Mutating a nanobody against a bacterial CoA-binding domain-containing protein

The target is a CoA-binding domain-containing protein from bacteria: MQTETSSFIAILGISDNEDRYSYKAYKKLLENGYKNLIGITPKNISLPAIETVKTLAEIKKPIHTLTIYLSHDKLDDLTESIIKLSPKRIIFNPGTENEKLIKKVTSHNIEIIRGCTLVLLSTDQF

The starting nanobody, numbered sequentially rather than by an antibody scheme: EVQLVESGGGLVQAGGSLRLSCAASGFTDSAYFDGWYRQAPGKQRVVVASIMRDGFPVYANSVKGRFTISRDNAKNTVYLQMNSLKPEDTAVYYCARIIFGRDSEYESWGQGTQVTVSS

The predicted pose of the binder on its target:
């Protein structure tokens, strides 16, 4: 069964560059009916139909899925923020797999998926 | 840069099997995933199966239980085993590698191999 479209989805590393897979994921999520989107980026960007914040700590909504689009070496400093966010699950897209983080979140009963968000959406397995 | 070459397509009767191969040449330090896509005449190219570097596969619902994607890292080759083929599987099959570079993502595509399933 697919994730309910009313669920809150967070995109860590959202970009306004259309060539980036984080942008393509945001567009695909909207196309699939997910309207409760929150993007995290230190940059000042504005995109339709998605709230953007600069840090994970600014997220006040209960997040079902955190999809990660930051390279694995940038995640070490975010581990405690991710644990505090406590999403139901985390999708580690290609190049974002941080094994230390994966071990830590698994010990906190957060489900992990090593997969491509776009493929999961395209195959109705998001 | 990475170059991809598909092989193994052909004509087969419904219920039959084919094994597609996608040989990759060239190297990248970047993260990537591999996928098989297909394009039936007059239709969009759609993902059929994908496999992450760690070996986790994802399948389109229309092929689950019939198709298996796998990788042989020593040969730098990705396979698609197609069983219980149906006429609806008739398409040009393409392999693709999606490469996640530091500043951009890009795709390498094969030339395609025709699969024709007769009733």
């Amino acid at each position: 069964m697919q994730t309910e479209t009313s669920s809150f989805i967070a995109i860590l590393g959202i970009s306004d560059n259309e060539d980036r897979y984080s942008y393509k994921a945001y567009k695909k999520l909207l196309e699939n009916g997910y309207k409760n989107l929150i993007g995290i980026t230190p940059k000042n960007i504005s995109l339709p139909a998605i709230e953007t914040v600069k840090t994970l700590a600014e997220i006040k909504k209960p997040i079902h899925t955190l999809t990660i689009y930051l390279s694995h070496d940038k995640l070490d400093d975010l581990t405690e923020s991710i644990i505090k966010l406590s999403p139901k699950r985390i999708i580690f897209n290609p190049g974002t797999e941080n094994e230390k983080l994966i071990k830590k979140v698994t010990s906190h009963n957060i489900e992990i998926i090593r997969g491509c968000t776009l493929v999961l959406l395209s195959t109705d397995q998001f | 840069e990475v170059q991809l070459v598909e092989s193994g397509g052909g004509l087969v009767q419904a219920g039959g099997s084919l094994r597609l191969s996608c040989a990759a040449s060239g190297f990248t330090d970047s993260a990537y995933f591999d996928g098989w896509y297909r394009q039936a005449p007059g239709k969009q190219r759609v993902v059929v199966a994908s496999i992450m570097r760690d070996g986790f596969p994802v399948y389109a619902n229309s092929v689950k239980g019939r198709f298996t994607i796998s990788r042989d890292n020593a040969k730098n080759t990705v396979y698609l085993q197609m069983n219980s083929l149906k006429p609806e599987d008739t398409a040009v099959y393409y392999c693709a590698r999606i490469i996640f570079g530091r500043d951009s993502e890009y795709e390498s595509w094969g030339q395609g191999t025709q699969v024709t399933v007769s009733s």

Every structure and binding outcome here is a computed prediction, not a measurement.

With tryptophan in place of Phe56 and serine in place of Tyr59, both in CDR2, the binder is predicted to bind about as well as before. Position 56 loses a faint contact with target Arg114, and position 59 loses its backbone hydrogen bond to target Gln125. Binder Val58 shifts from target Val119 toward Gln125, which may compensate. The starting sequence remains the template, the best design so far and the base for further mutations.

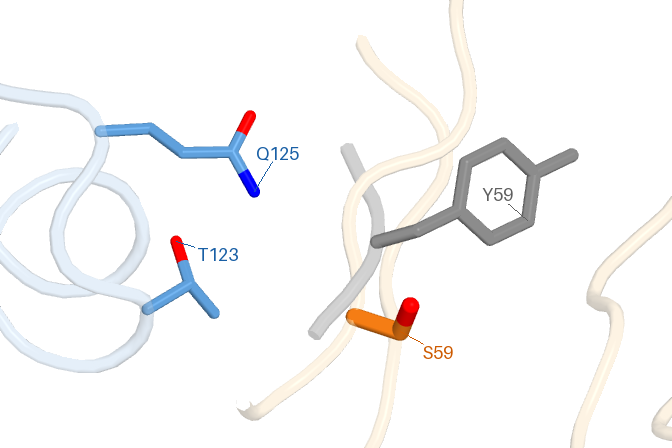
Serine in place of Tyr59 beside target Thr123 and Gln125, with the old side chain gray, the new one orange and target residues blue. These views use one predicted model apiece and draw its polar contacts as dashes; a bond that most other predictions lack is treated as absent in the text.

Putting leucine in place of Ala31, Met52 and Phe100, and valine in place of Glu107, seems to hurt predicted binding badly. In the template, the first three all rest against target Pro94, while Glu107 hydrogen-bonds to target Tyr21, which valine's side chain cannot do. The design has no reliable modeled pose, so no single mutation can be blamed.

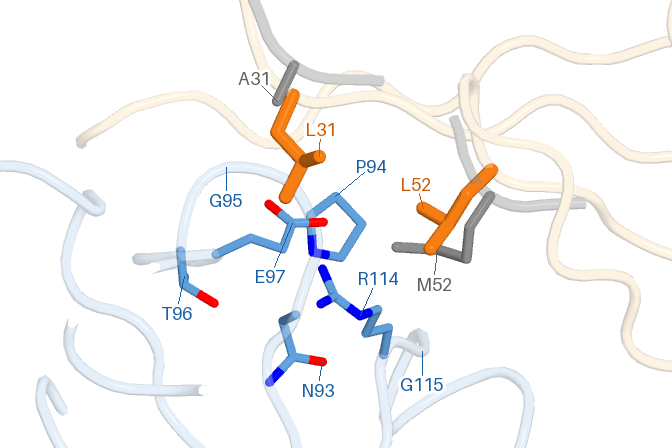
Leucine in place of Met52 and Ala31, laid onto the template's pose near target Pro94, Arg114 and Gly115.

For tryptophan in place of Ser50 and aspartate in place of Glu107, predicted affinity is far lower than the template's. The small Ser50 sits against target Val119, where tryptophan may not fit, and aspartate may be too short to reach target Tyr21. Both ideas are guesses, since the new pose is uncertain.

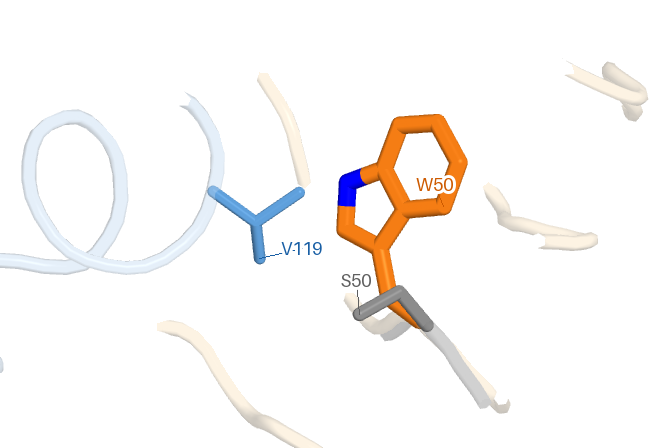
Tryptophan in place of Ser50, next to target Val119.

Between the template and a design with methionine in place of Phe33, the better predicted binder is the new design. This CDR1 side chain keeps its contacts with target Cys116 and Val119 and gives up Pro94. A flexible hydrophobic chain may settle here more easily than a rigid ring in this version of the loop. Met33 joins the template.

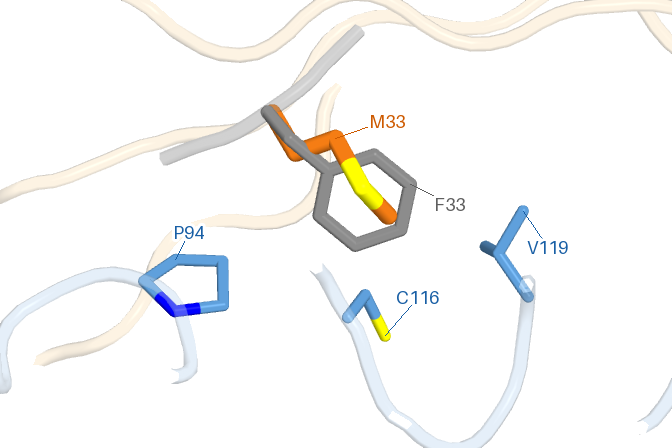
Methionine in place of Phe33, with target Pro94, Cys116 and Val119.

If the binder takes glutamine in place of Ala31, glycine in place of Ser50, lysine in place of Arg102 and aspartate in place of Glu105, the complex is expected to form far less readily. Two CDR3 salt bridges disappear, from position 102 to target Asp73 and from 105 to target Arg20. Gly50 only grazes target Val119, and Gln31 adds no firm contact. Any of these could contribute.

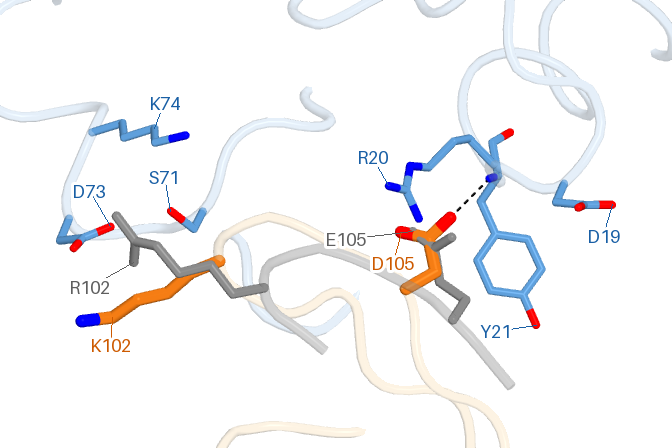
Aspartate in place of Glu105 and lysine in place of Arg102, with target Arg20, Tyr21, Asp73 and Lys74.

With aspartate in place of Ala31 alone, the binder is predicted to bind worse. Alanine only brushes target Pro94 and Gly95, whereas aspartate presses against Gly95 and hydrogen-bonds to its backbone. It also brings a negative charge close to target Glu97, and that repulsion plausibly outweighs the new bond.

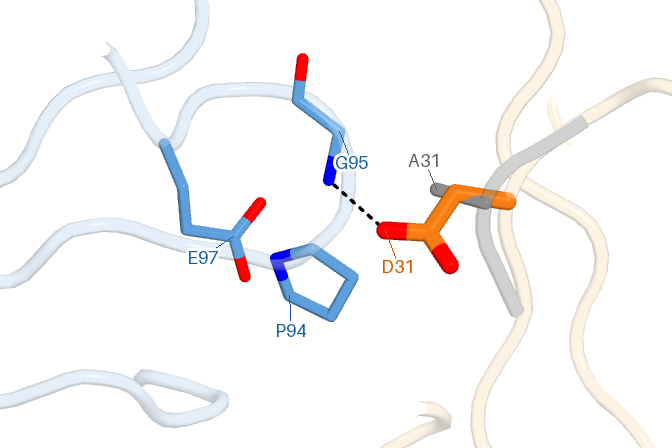
Aspartate in place of Ala31, near target Pro94, Gly95 and Glu97.

Combining isoleucine in place of Val58, threonine in place of Tyr59 and Ile98, and valine in place of Glu105 appears to damage predicted binding severely. The original residues contact target Val119, Gln125, Tyr21 and Arg20, respectively. Valine cannot keep the Arg20 salt bridge, but without a dependable pose the cause stays open.

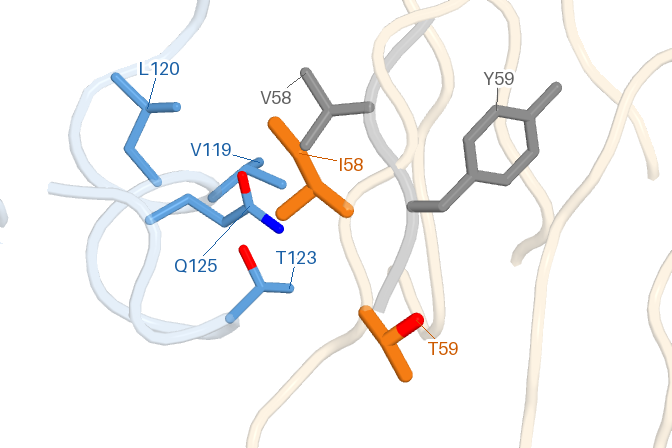
Isoleucine in place of Val58 and threonine in place of Tyr59, with target Val119, Leu120, Thr123 and Gln125.

For phenylalanine in place of Tyr59 and tyrosine in place of Glu107, computed affinity falls far below the template's. The old residues hydrogen-bond to target Gln125 and Tyr21, and the new ones cannot be placed with confidence. All three designs that replace Glu107 fare badly, which suggests it matters, though it never changes alone.

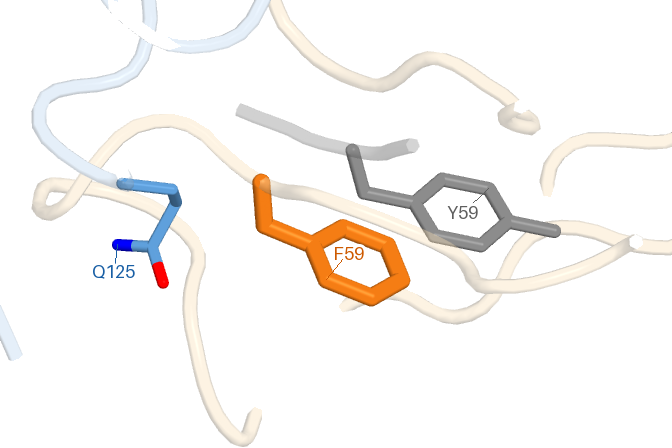
Phenylalanine in place of Tyr59, beside target Gln125.

Of the template and a design with histidine in place of Tyr59 and aspartate in place of Glu105, the predictions prefer the new design. His59 keeps the backbone bond to target Gln125. Asp105 still hydrogen-bonds to the backbone of target Tyr21, and this time retains the salt bridge to target Arg20. The backbones of binder Gly101 and Arg102 now bond to Arg20 too, while Arg102 leaves target Asp73 and the like-charged Lys74. The shorter acid may draw CDR3 around Arg20, though neither mutation is isolated. Both enter the template.

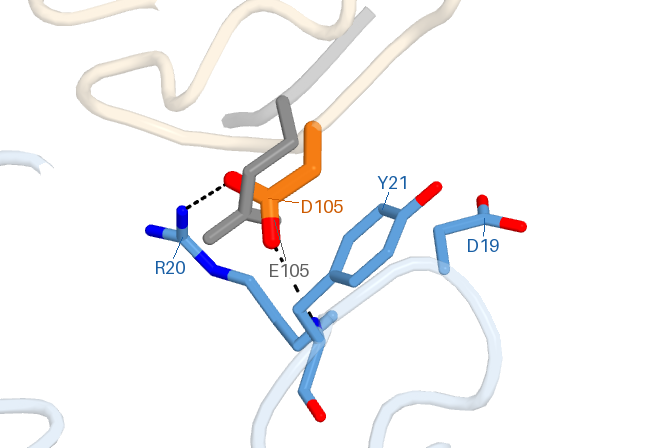
Aspartate in place of Glu105, with target Asp19, Arg20 and Tyr21.

If CDR3 carries tryptophan in place of Phe100, the complex is predicted to form much less readily. The larger ring keeps the contacts with target Tyr21 and Pro94 and even reaches Cys116. The contacts do not explain the loss, although the extra bulk may strain the fit.

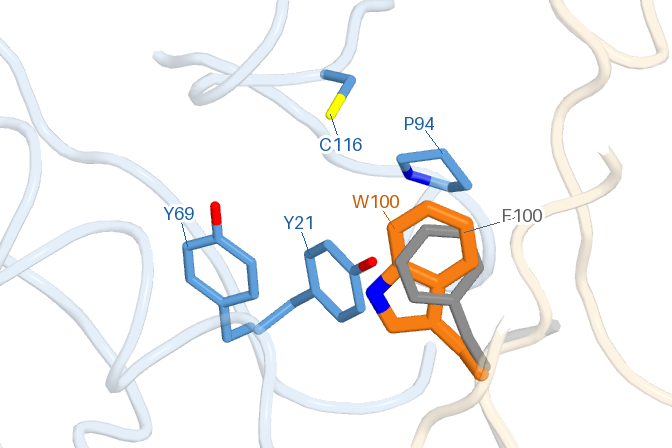
Tryptophan in place of Phe100, among target Tyr21, Tyr69, Pro94 and Cys116.

With aspartate in place of Ser30, the binder is expected to bind about the same. Neither side chain at this CDR1 position makes lasting contact with the target, and the template is unchanged.

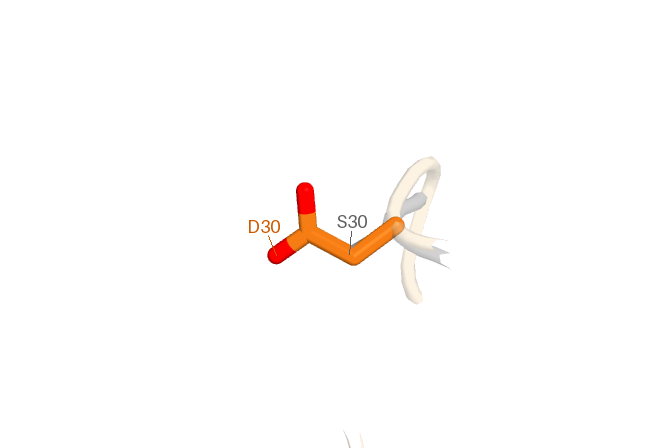
Aspartate in place of Ser30, with no target residue close enough to show.

Proline in place of Ala31, together with phenylalanine in place of Met33, seems roughly neutral for predicted binding. Pro31 firms up a light contact with target Gly95, and Phe33 adds target Pro94 to Cys116 and Val119. The extra contact brings no clear benefit, so the template stays.

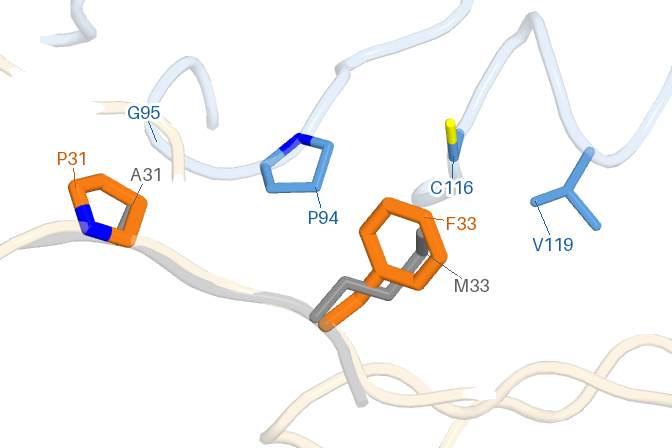
Phenylalanine in place of Met33 and proline in place of Ala31, with target Pro94, Gly95, Cys116 and Val119.

For phenylalanine in place of Met33 and threonine in place of Pro57, modeled affinity is lower than the template's. Phe33 again reaches target Pro94, while position 57 in CDR2 holds no stable contact before or after. The result agrees with the earlier preference for methionine, but Thr57 may share the responsibility.

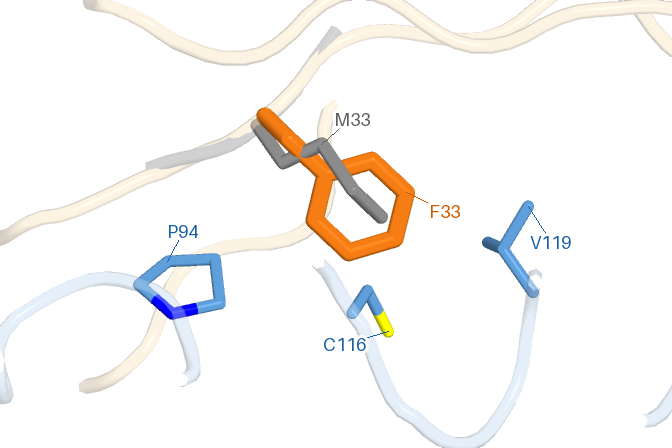
Phenylalanine in place of Met33, with target Pro94, Cys116 and Val119.

Set against a design with methionine in place of Tyr32, glutamine in place of Asp103, and phenylalanine in place of Met33 and Asp105, the template is by far the better predicted binder. Its Tyr32 only skims target Pro94, but Asp103 and Asp105 both hold target Arg20. Losing the charge at 105 is a reasonable suspect, though there is no trustworthy pose to check.

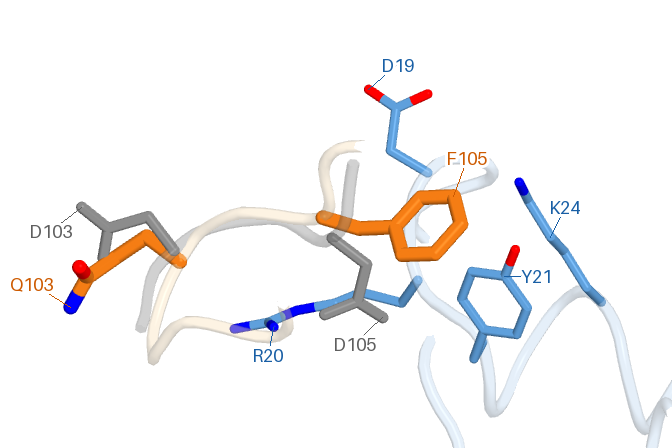
Phenylalanine in place of Asp105 and glutamine in place of Asp103, laid onto the template's pose near target Asp19, Arg20, Tyr21 and Lys24.

If the binder has glutamine in place of Gly101, the complex is expected to form less readily. The backbone bond to target Arg20 survives, but binder Arg102 ends up near the positive charge of target Lys74. Glycine may allow a loop shape that residues with side chains adopt less comfortably.

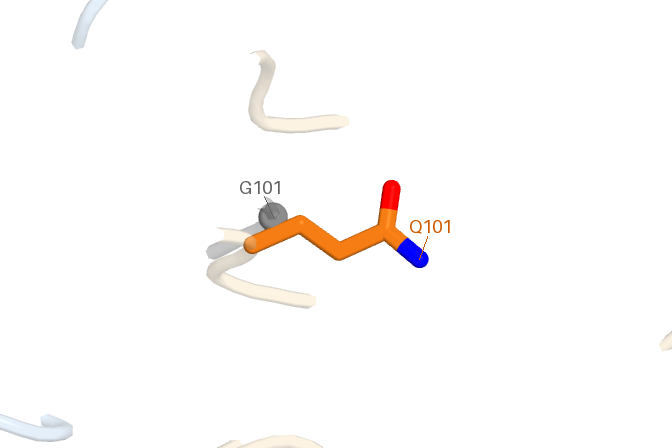
Glutamine in place of Gly101, with no target residue close enough to show.

With aspartate in place of Ser30, proline in place of Ala31, phenylalanine in place of Met33 and threonine in place of Pro57, the binder is predicted to bind far better. Pro31 now lies against both target Pro94 and Gly95, and Phe33 covers target Cys116 and Val119 as methionine does. In CDR2, Met52 moves from target Pro94 to Cys116, and Phe56 settles onto target Ile113 and Gly115. Asp30 and Thr57 make no steady contact.

These same mutations are neutral or harmful in the smaller sets already seen, so the gain seems to depend on the combination, perhaps through a joint adjustment of CDR1 and CDR2. All four join the template.

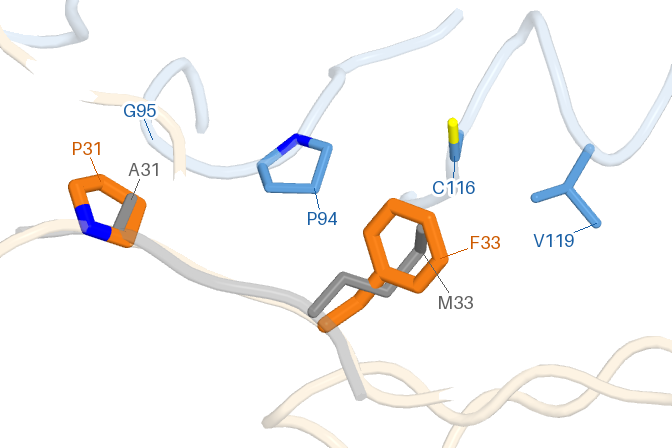
Phenylalanine in place of Met33 and proline in place of Ala31, beside target Pro94, Gly95, Cys116 and Val119.

Leucine in place of Gly101 seems to hurt predicted binding greatly. The backbone bond to target Arg20 fades to a glancing contact, and binder Phe56 loses target Ile113. As with glutamine, a side chain here may disturb the shape of CDR3.

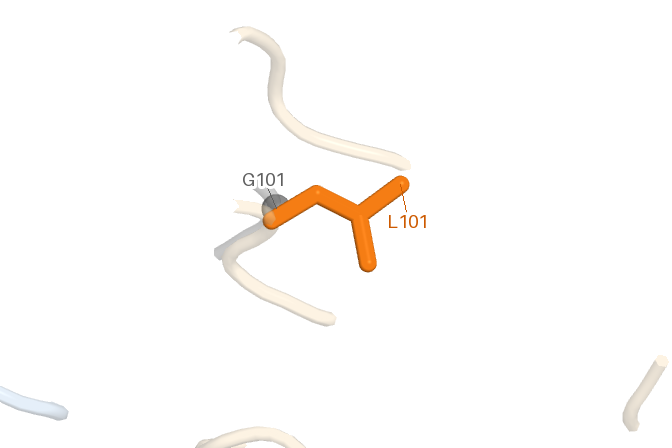
Leucine in place of Gly101, with no target residue close enough to show.

For tyrosine in place of Phe100 and asparagine in place of Gly101, predicted affinity is far below the template's. Tyr100 still meets target Tyr21 and Pro94, but positions 101 and 103 lose their backbone bonds to target Arg20, and binder Glu107 loses a salt bridge to target Lys24. New backbone bonds from binder Asp105 and Tyr106 to target Asp19 and Tyr21 apparently do not compensate. This fits a need for Gly101, though the tyrosine may also cost something.

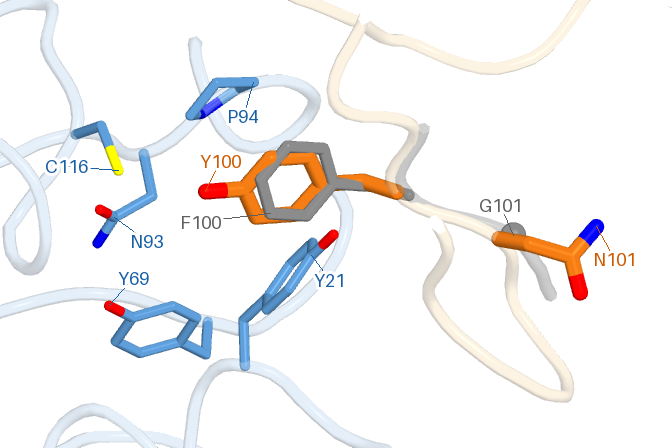
Tyrosine in place of Phe100 and asparagine in place of Gly101, with target Tyr21, Tyr69, Pro94 and Cys116.

The best design overall is the template carrying Asp30, Pro31, Thr57, His59 and Asp105, with position 33 back at its original phenylalanine. Its interface is modeled with confidence, and it is predicted to bind far better than the start.

Its sequence: EVQLVESGGGLVQAGGSLRLSCAASGFTDDPYFDGWYRQAPGKQRVVVASIMRDGFTVHANSVKGRFTISRDNAKNTVYLQMNSLKPEDTAVYYCARIIFGRDSDYESWGQGTQVTVSS

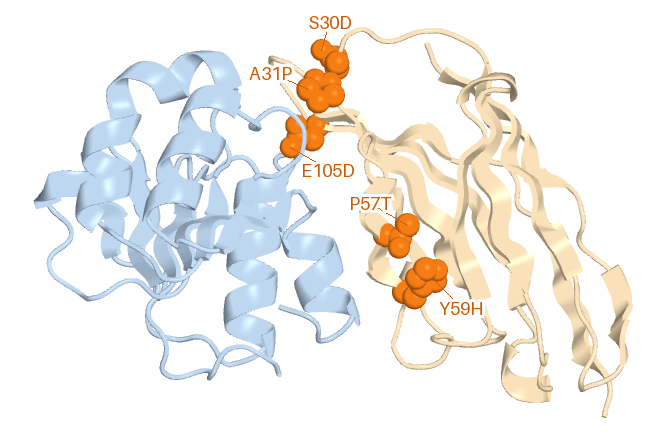
The final complex, with the target pale blue, the binder pale orange and side chains that differ from the start as orange spheres.

The predictions favor a binder that surrounds target Arg20 and Tyr21 with CDR3. A short acid at 105 pairs with the arginine, the backbone of residues 101 to 103 hydrogen-bonds to it, and hydrophobic Ile98 and Phe100 lie against the tyrosine. Binder Glu107 reaches both target Tyr21 and Lys24.

They also favor mostly nonpolar cover from the other loops: Pro31 on target Pro94 and Gly95, Phe33 and Met52 around target Cys116, Phe56 on target Ile113 and Gly115, and Val58 and the small Ser50 on target Val119. Pro31 and Phe33 pay off in the company of Asp30 and Thr57, while position 59 bonds to target Gln125 through its backbone with either tyrosine or histidine. The clearest things to avoid are replacing Gly101, enlarging Phe100 to tryptophan and putting an acid at 31 near target Glu97. Replacing Ser50 or Glu107, or removing the charge at 105, also looks risky, though that evidence comes only from combined mutations.